The target is the molybdopterin synthase sulfur carrier subunit from Bacteria.

Target sequence: MEVKVLFFASIRDITGMQNIGLQLADDTTVSGLRKELIRKYPKLKCTDTKCAVAVNQEYVADDQILSNGDEVALIPPVSGG

Starting binder: PSTAERARSILRRLRSMVSKLEAGEPVEKQAVKLLIDALSLVDFVRDNYPEATDFINEADYLINRIRELLAMAQ

Here is the predicted structure of the unmutated complex.
């Protein structure tokens, strides 16, 4: 399945992208998505536990199962400049 | 609508949302939707209008306040 991952602010600076399409195994959870993003962008490791995750504009827990076509936004931590 | 109109509108919406969340209104879904819109606009303004520091600073403050309020609700 494929999801669209949105990056903002400091996360966008780390990835160099506003968004990506990410191919995932079926029934991947938000926790699994975080691990795949850290594998692809290792610098995100220091922000993993601080970023809230929104799926289709709703905050979700890490055990939420993702569906094909989901829009996943990483909400960055408090701006420090 | 112009970028300036979008910036004024987003600040008004952010200020209103902070007030609603501080009052304990159950608007978490609306707040998350607004955060995504606001983060997108702030990035656009940083890229194209970096001199708009008053907007960028206030929007960043309000976005962070909303994130804090949402975390306290969870």
């Amino acid at each position: 399945m494929e999801v669209k991952v949105l990056f903002f602010a400091s996360i966008r600076d780390i990835t160099g992208m506003q968004n990506i399409g990410l191919q995932l195994a079926d029934d991947t959870t938000v926790s699994g998505l975080r691990k795949e993003l850290i594998r692809k962008y290792p610098k995100l490791k220091c922000t993993d536990t601080k970023c809230a995750v929104a799926v289709n504009q709703e905050y979700v827990a890490d055990d939420q199962i993702l569906s094909n076509g989901d829009e996943v936004a990483l909400i960055p931590p408090v701006s420090g400049g | 609508p112009s970028t300036a109109e979008r910036a004024r509108s987003i600040l008004r919406r952010l200020r209103s949302m902070v007030s609603k969340l501080e009052a304990g209104e159950p608007v978490e879904k609306q707040a998350v939707k607004l955060l995504i819109d606001a983060l997108s606009l702030v990035d656009f303004v940083r890229d194209n209008y970096p001199e708009a520091t008053d907007f960028i600073n206030e929007a960043d403050y309000l976005i962070n306040r909303i994130r804090e309020l949402l975390a306290m609700a969870q």

Everything that follows, the structures as well as the verdicts on binding, was computed by structure prediction, and none of it was measured in a laboratory.

## Pro1→Ser, Thr3→Val, Ser40→Ala

The starting binder was our first reference. This mutant carried three edits. Pro1, in the loop at the very start of the binder, and Thr3, in its first helix, had no lasting contact with the target. Ser40, in the second helix, only grazed the target's Phe8.

Set against the reference, the triple mutant was predicted to be the superior binder, so all three edits were carried forward.

The contacts hardly explained it. Ser1 and Val3 still touched nothing steadily, and Ala40 grazed Phe8 just as the serine had. Losing a polar hydroxyl beside an aromatic ring may have helped, but the three edits came together and none can claim the credit.

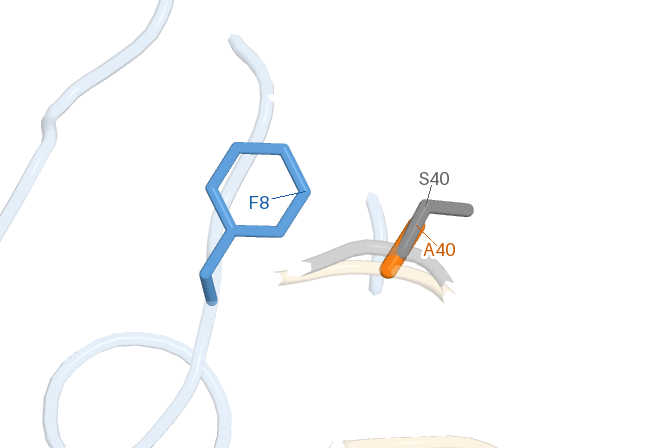
Close-up of Ser40→Ala near the target's Phe8, with the old side chain in gray, the new one in orange and the target's residues in blue. Throughout, dashed lines are the polar contacts of just the one model drawn; a bond that most other predictions lack is treated as absent in the text.

## Leu35→Gly

Next came a single edit in the middle of the second helix. Leu35 made only light contact with the target's Tyr59 and Ile75.

The glycine mutant was predicted to associate with the target far less readily than the reference, which therefore stayed as it was.

Gly35 had no steady contact of its own. Elsewhere, the binder's Ile36 now rested against Phe8, while Asn64 lost its hydrogen bond to the backbone of Val78. The drop looked too large for two light contacts. Glycine is the most flexible residue, so a loosened helix is a likely reason, though the contacts alone can't prove it.

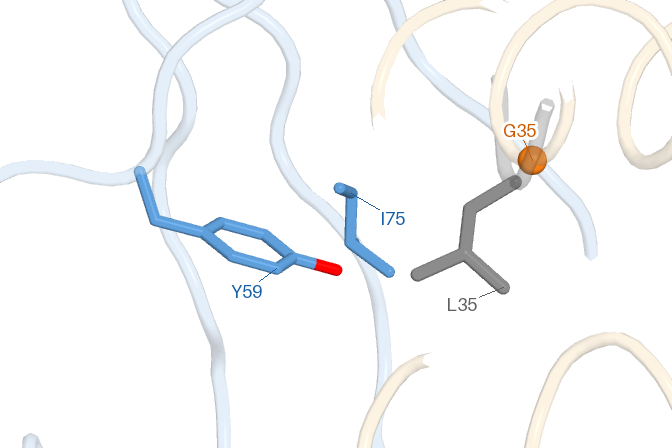
Close-up of Leu35→Gly, with the target's Tyr59 and Ile75 drawn.

## Ile63→Val

Here we moved to the third helix, where the binder's Ile63 sat against the target's Val78. The edit removed a single carbon from the side chain.

By prediction, the valine mutant stuck to the target worse than the reference did, and the edit was dropped.

Val63 no longer held any steady contact with Val78. The likely reason is simply size: the shorter side chain offered less nonpolar surface to a nonpolar neighbor.

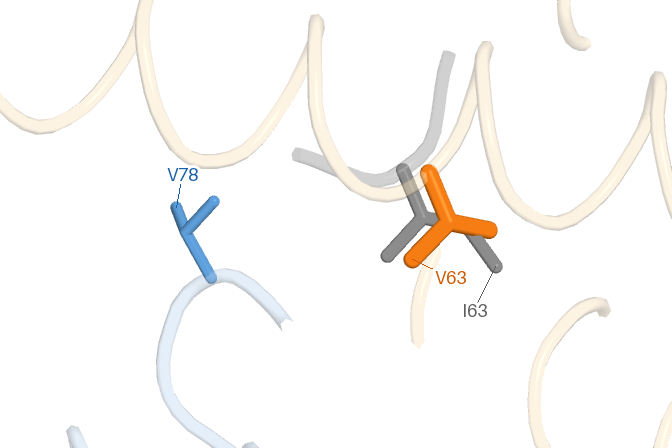
Close-up of Ile63→Val beside the target's Val78.

## Val32→His, Asp47→Trp, Asp60→Ser

This mutant changed three contact residues at once. In the second helix, Val32 lay against the target's Gln57 and Tyr59, and Asp47 formed a salt bridge with Arg12. In the third helix, Asp60 lay against Val78.

With these edits, the binder was predicted to grip the target much worse, and the reference was kept.

The prediction settled on no reliable bound arrangement, so there were no new contacts to read. One plausible contribution was the loss of Asp47's negative charge opposite the positive Arg12, but the three effects can't be separated.

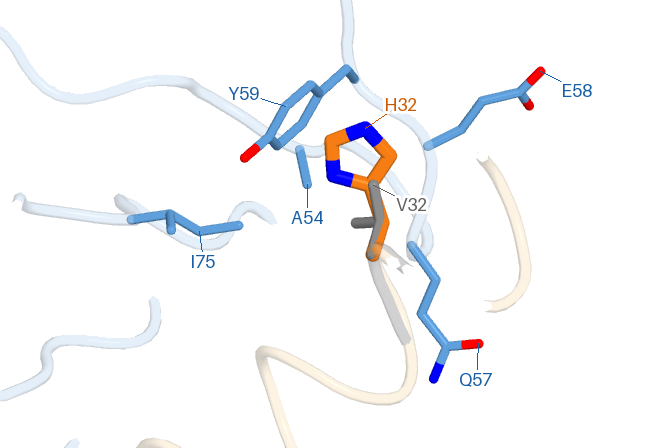
Close-up of Val32→His, laid onto the earlier design's pose, with the target's Ala54, Gln57, Glu58, Tyr59 and Ile75 drawn.

## Val32→Gly, Leu39→Met, Arg67→Lys

Val32 was edited again, this time with two partners. Leu39, also in the second helix, nestled against the target's Phe8 and Ile75. Arg67, in the third helix, lay along Ile75, Pro76 and Pro77 and made a hydrogen bond to the backbone of Pro76.

Set against the reference, this mutant was predicted to be far inferior, and none of its edits survived.

Again the model gave no trustworthy pose, so the new side chains can't be assigned contacts. Glycine at 32 removed a nonpolar side chain facing Tyr59, which probably hurt, but how much each edit cost remains unknown.

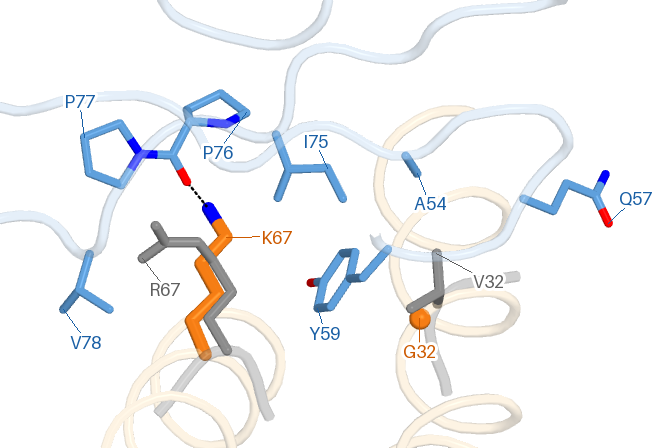
Close-up of Arg67→Lys and Val32→Gly, with the target's Ala54, Gln57, Tyr59, Ile75, Pro76, Pro77 and Val78 drawn.

## Asp60→Tyr

We returned to position 60 in the third helix with one edit. In the reference, Asp60 touched the target at Val78 alone.

The tyrosine mutant was predicted to associate with the target more readily than the reference. It became the new reference, with Tyr60 added to the three earlier edits.

Tyr60 reached Val78, Ser79 and Gly80, covering more of the target's tail. In the second helix, the binder's Arg46 now formed a salt bridge with Asp13, although it also sat near the like-charged Arg12. The broad aromatic side chain probably suited this stretch better than a small, charged one.

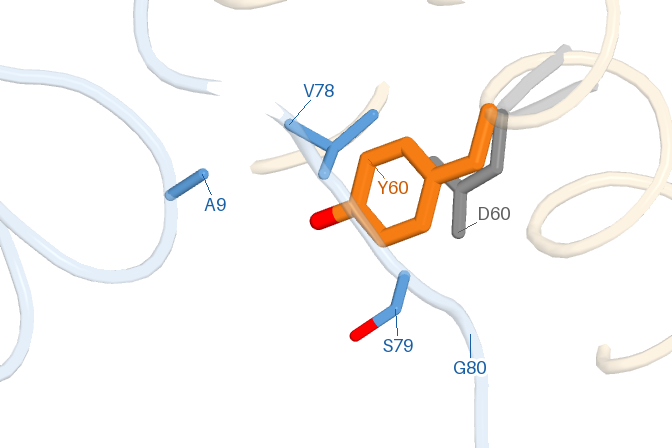
Close-up of Asp60→Tyr, with the target's Ala9, Val78, Ser79 and Gly80 drawn.

## Ile36→Val, Ile63→Gln, Asn64→Ala

All three of these residues touched the target. Ile36, in the second helix, lay against Gln57 and Ala73. In the third helix, Ile63 and Asn64 both met Val78, and Asn64 also made a hydrogen bond to its backbone.

This mutant was predicted to stick to the target worse than the reference, which stayed in place.

Val36 shifted to Phe8, and Gln63 and Ala64 merely grazed Val78. Tyr60 lost Ser79 and Gly80, while Arg67 exchanged its hydrogen bond to Pro76's backbone for one to Ile75's. Weaker nonpolar and polar contact around Val78 is the likely reason, shared among the edits.

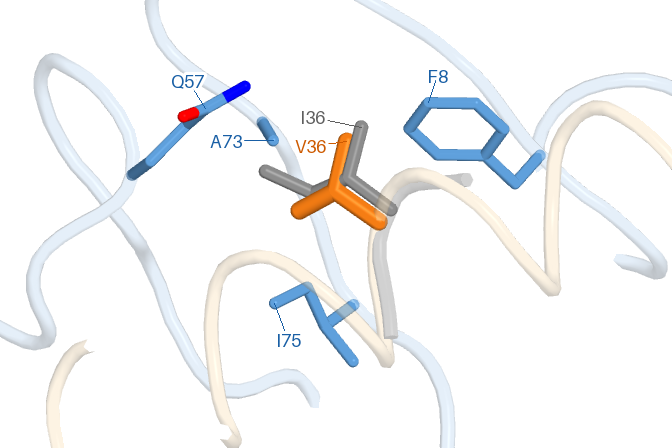
Close-up of Ile36→Val, with the target's Phe8, Gln57, Ala73 and Ile75 drawn.

## Lys29→Arg

This edit swapped one positive side chain for another near the start of the second helix. Lys29 lay against the target's Glu58.

With arginine there, the binder was predicted to grip the target about the same, and the reference was left unchanged.

Arg29 formed a salt bridge with Glu58 and a hydrogen bond to the backbone of Asn56. Those looked like gains on paper, yet the prediction barely moved. Perhaps what mattered was the positive charge facing Glu58, which both residues supply.

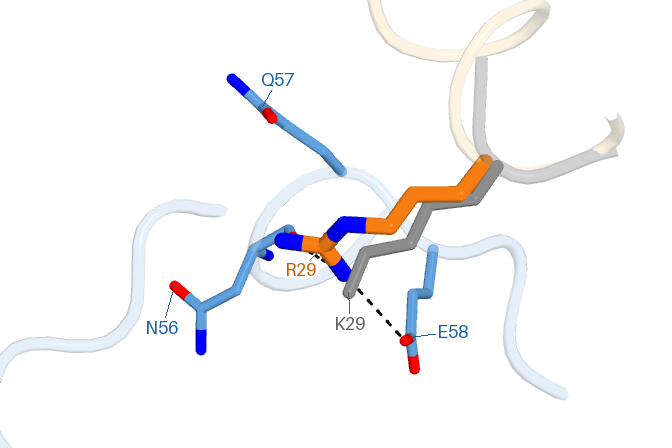
Close-up of Lys29→Arg, with the target's Asn56, Gln57 and Glu58 drawn.

## Ile36→Val, Ala40→Glu, Tyr60→Leu

Ile36 touched Gln57 and Ala73, Ala40 grazed Phe8, and Tyr60 covered Val78, Ser79 and Gly80. This mutant edited all three.

Set against the reference, it was predicted to be much the inferior binder, and the edits were discarded.

Val36 made only light contact with Leu6, Phe8 and Ala73. Glu40 lay against Phe8, and Leu60 kept Val78 but lost Ser79 and Gly80. A charged side chain against an aromatic ring is a poor match in polarity, which may have contributed alongside the lost contacts.

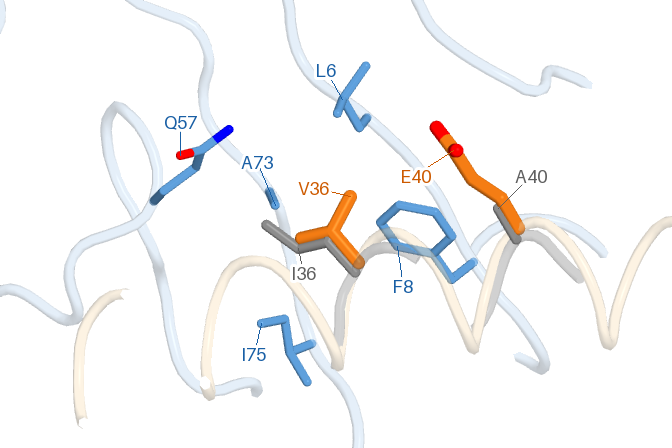
Close-up of Ile36→Val and Ala40→Glu, with the target's Leu6, Phe8, Gln57, Ala73 and Ile75 drawn.

## Asn57→Ser

Asn57 sat near the start of the third helix, where it brushed the target's last two residues, Gly80 and Gly81.

The serine mutant was predicted to associate with the target as readily as the reference, so nothing was carried forward.

Ser57 had no steady contact. The asparagine's touch was light to begin with, which probably explains why a smaller polar side chain cost so little.

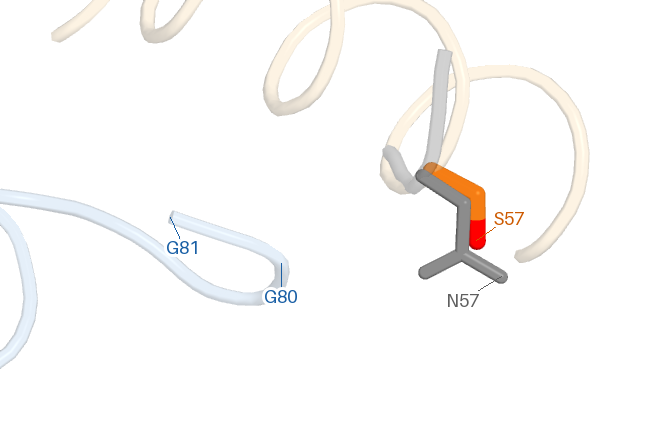
Close-up of Asn57→Ser near the target's Gly80 and Gly81.

## Leu70→Ile

Toward the end of the third helix, Leu70 rested against the target's Tyr59. The edit rearranged the side chain without changing its size.

The isoleucine mutant was predicted to stick to the target as well as the reference did, and the reference stood.

Ile70 kept the contact with Tyr59. Both residues are nonpolar and equally large, so this spot seemed indifferent to which one it had.

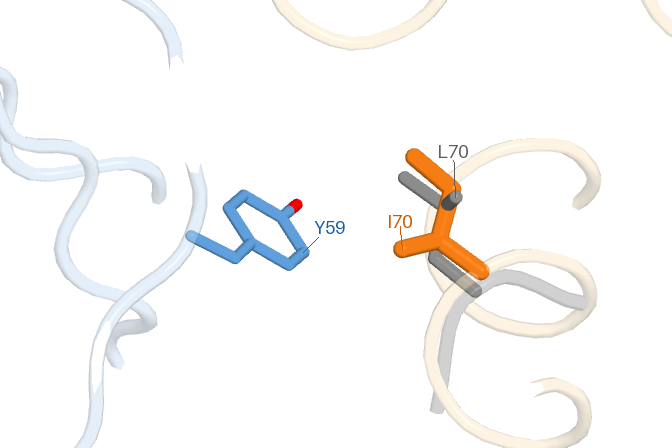
Close-up of Leu70→Ile beside the target's Tyr59.

## Arg46→Lys, Asn57→Asp, Tyr60→Arg

Arg46 formed a salt bridge with the target's Asp13 while sitting near Arg12. Asn57 brushed Gly80 and Gly81, and Tyr60 covered Val78, Ser79 and Gly80.

With these edits, the binder was predicted to grip the target far worse, and all three were rejected.

Neither Lys46 nor Asp57 held a steady contact, and Arg60 touched only Val78. A charged side chain beside nonpolar Val78 likely made a poor replacement for tyrosine, though the lost salt bridge at 46 may have mattered too.

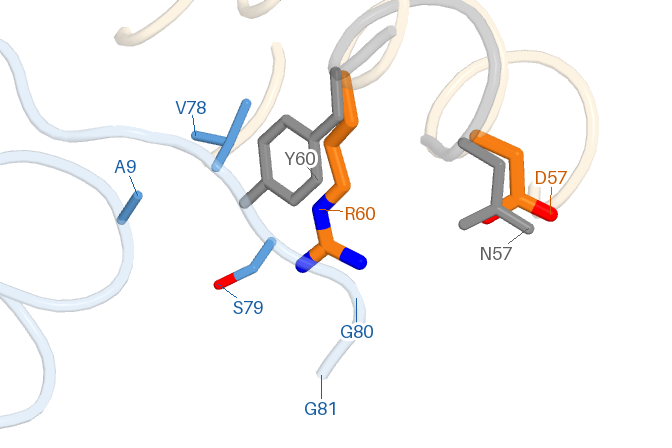
Close-up of Tyr60→Arg and Asn57→Asp, with the target's Ala9, Val78, Ser79, Gly80 and Gly81 drawn.

## Lys29→Glu, Val32→Leu, Ile63→Leu

Lys29 lay against Glu58, Val32 against Gln57 and Tyr59, and Ile63 against Val78. The first edit reversed a charge, and the other two exchanged nonpolar residues.

Set against the reference, this mutant was predicted to be greatly inferior, and the reference held.

Glu29 lost its contact, as expected when negative faces negative. Leu32 actually touched more, reaching Ala54, Gln57, Glu58 and Tyr59, and Leu35 gained Ile75. But Leu63 only grazed Val78, and Ile36 lost Ala73. Extra contacts at 32 did not rescue the whole.

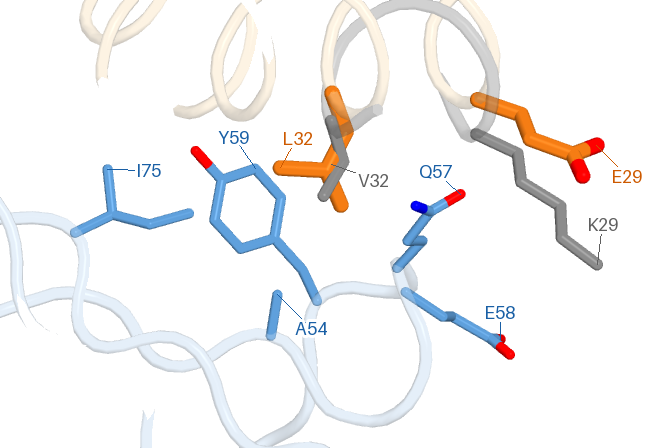
Close-up of Val32→Leu and Lys29→Glu, with the target's Ala54, Gln57, Glu58, Tyr59 and Ile75 drawn.

## Ala40→Phe, Arg46→Thr, Asp47→Glu

These edits ran along the second helix. Ala40 grazed Phe8, Arg46 paired with Asp13 near Arg12, and Asp47 held its salt bridge with Arg12.

The mutant was predicted to associate with the target less readily than the reference, so it went no further.

Phe40 lay against Leu6 and Phe8, and Glu47 preserved the salt bridge with Arg12. Thr46, however, touched nothing steadily. Losing the positive charge opposite Asp13 is the clearest candidate, but the trio doesn't isolate it.

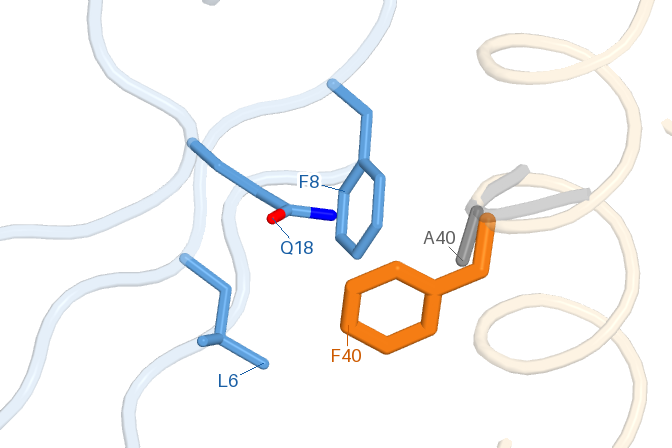
Close-up of Ala40→Phe, with the target's Leu6, Phe8 and Gln18 drawn.

## Val32→Ile, Leu35→Phe, Leu39→Ile

Val32 touched Gln57 and Tyr59, Leu35 grazed Tyr59 and Ile75, and Leu39 lay against Phe8 and Ile75. Every edit kept the side chain nonpolar.

This mutant was predicted to stick to the target much worse than the reference, which was retained.

Ile32 kept Gln57 but lost Tyr59, Phe35 settled on Ile75, and Ile39 kept only Phe8. Ile36 exchanged Ala73 for Ile75, and Arg67 lost Ile75 and Pro76. Polarity hadn't changed, so altered size and shape in a crowded patch is the likelier reason.

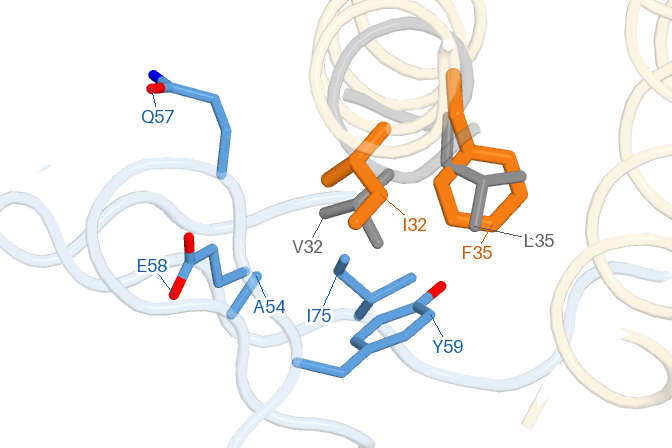
Close-up of Val32→Ile and Leu35→Phe, with the target's Ala54, Gln57, Glu58, Tyr59 and Ile75 drawn.

## Leu35→Ile, Tyr60→His, Arg67→Met

Leu35 grazed Tyr59 and Ile75, and Tyr60 covered Val78, Ser79 and Gly80. Arg67 spanned Ile75, Pro76 and Pro77, with its hydrogen bond to Pro76's backbone.

With this set of edits, the binder was predicted to grip the target worse, and the reference again stayed put.

Ile35 lay against Ile75, but His60 kept only Val78 and Met67 only Ile75. Methionine can't replace arginine's hydrogen bond, a likely part of the loss.

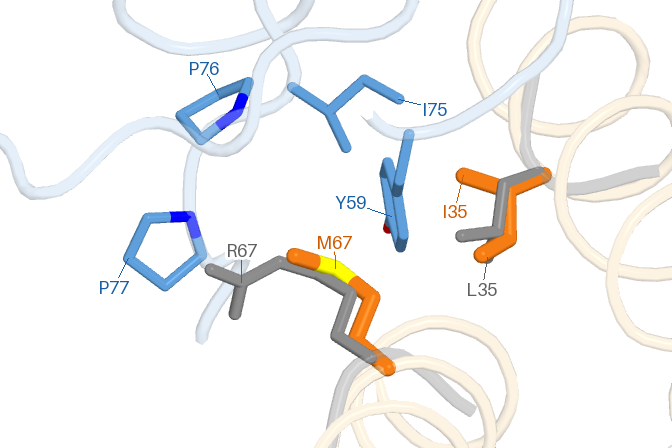
Close-up of Arg67→Met and Leu35→Ile, with the target's Tyr59, Ile75, Pro76 and Pro77 drawn.

## The final design

The best design overall was therefore the mutant that introduced Tyr60, which also carried Ser1, Val3 and Ala40. It was predicted to bind far better than the starting binder.

Final binder: SSVAERARSILRRLRSMVSKLEAGEPVEKQAVKLLIDALALVDFVRDNYPEATDFINEAYYLINRIRELLAMAQ

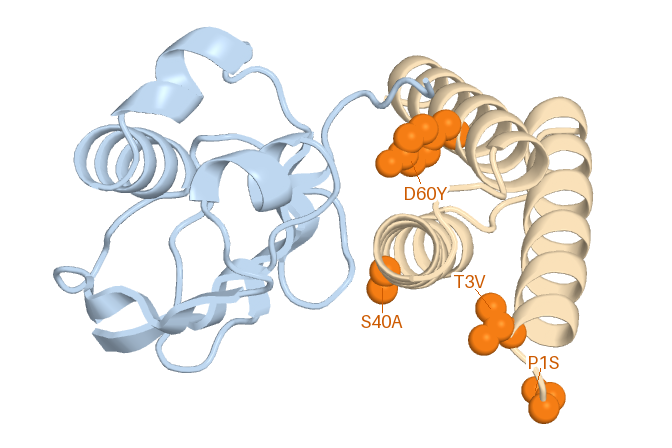
The whole final complex, with the target in pale blue, the binder in pale orange and the side chains that differ from the start as orange spheres.

## What this target wants from a binder

The predictions favor two binder helices with distinct jobs. In the second, nonpolar residues at 32, 36 and 39 meet Gln57, Tyr59, Ala73, Phe8 and Ile75. Even nonpolar substitutes there appeared only in losing mutants, always in company, so keep Val32, Ile36 and Leu39 unless a single edit shows otherwise. Leu35 touches little, yet glycine alone was very costly there.

Charge matters around that patch. Position 29 wants a positive side chain facing Glu58, and lysine and arginine served equally well. Asp43 and Asp47 answer Arg12, while Arg46 answers Asp13. Asp43 was never tested, and the evidence at 46 and 47 comes only from combined edits.

In the third helix, tyrosine at 60 has the clearest support, as a single edit that improved the prediction. Ile63 also has direct support, since trimming it to valine hurt. Asn64 and Arg67 supply hydrogen bonds to the target's backbone and seem worth keeping, though they were tested only in groups. Position 70 accepts leucine or isoleucine, and 57 tolerates serine.

The predictions advise against glycine at 35, shortening Ile63, and, more tentatively, negative charge at 29 or a charged residue at 60. They also caution against counting contacts: several mutants gained some and still fared worse.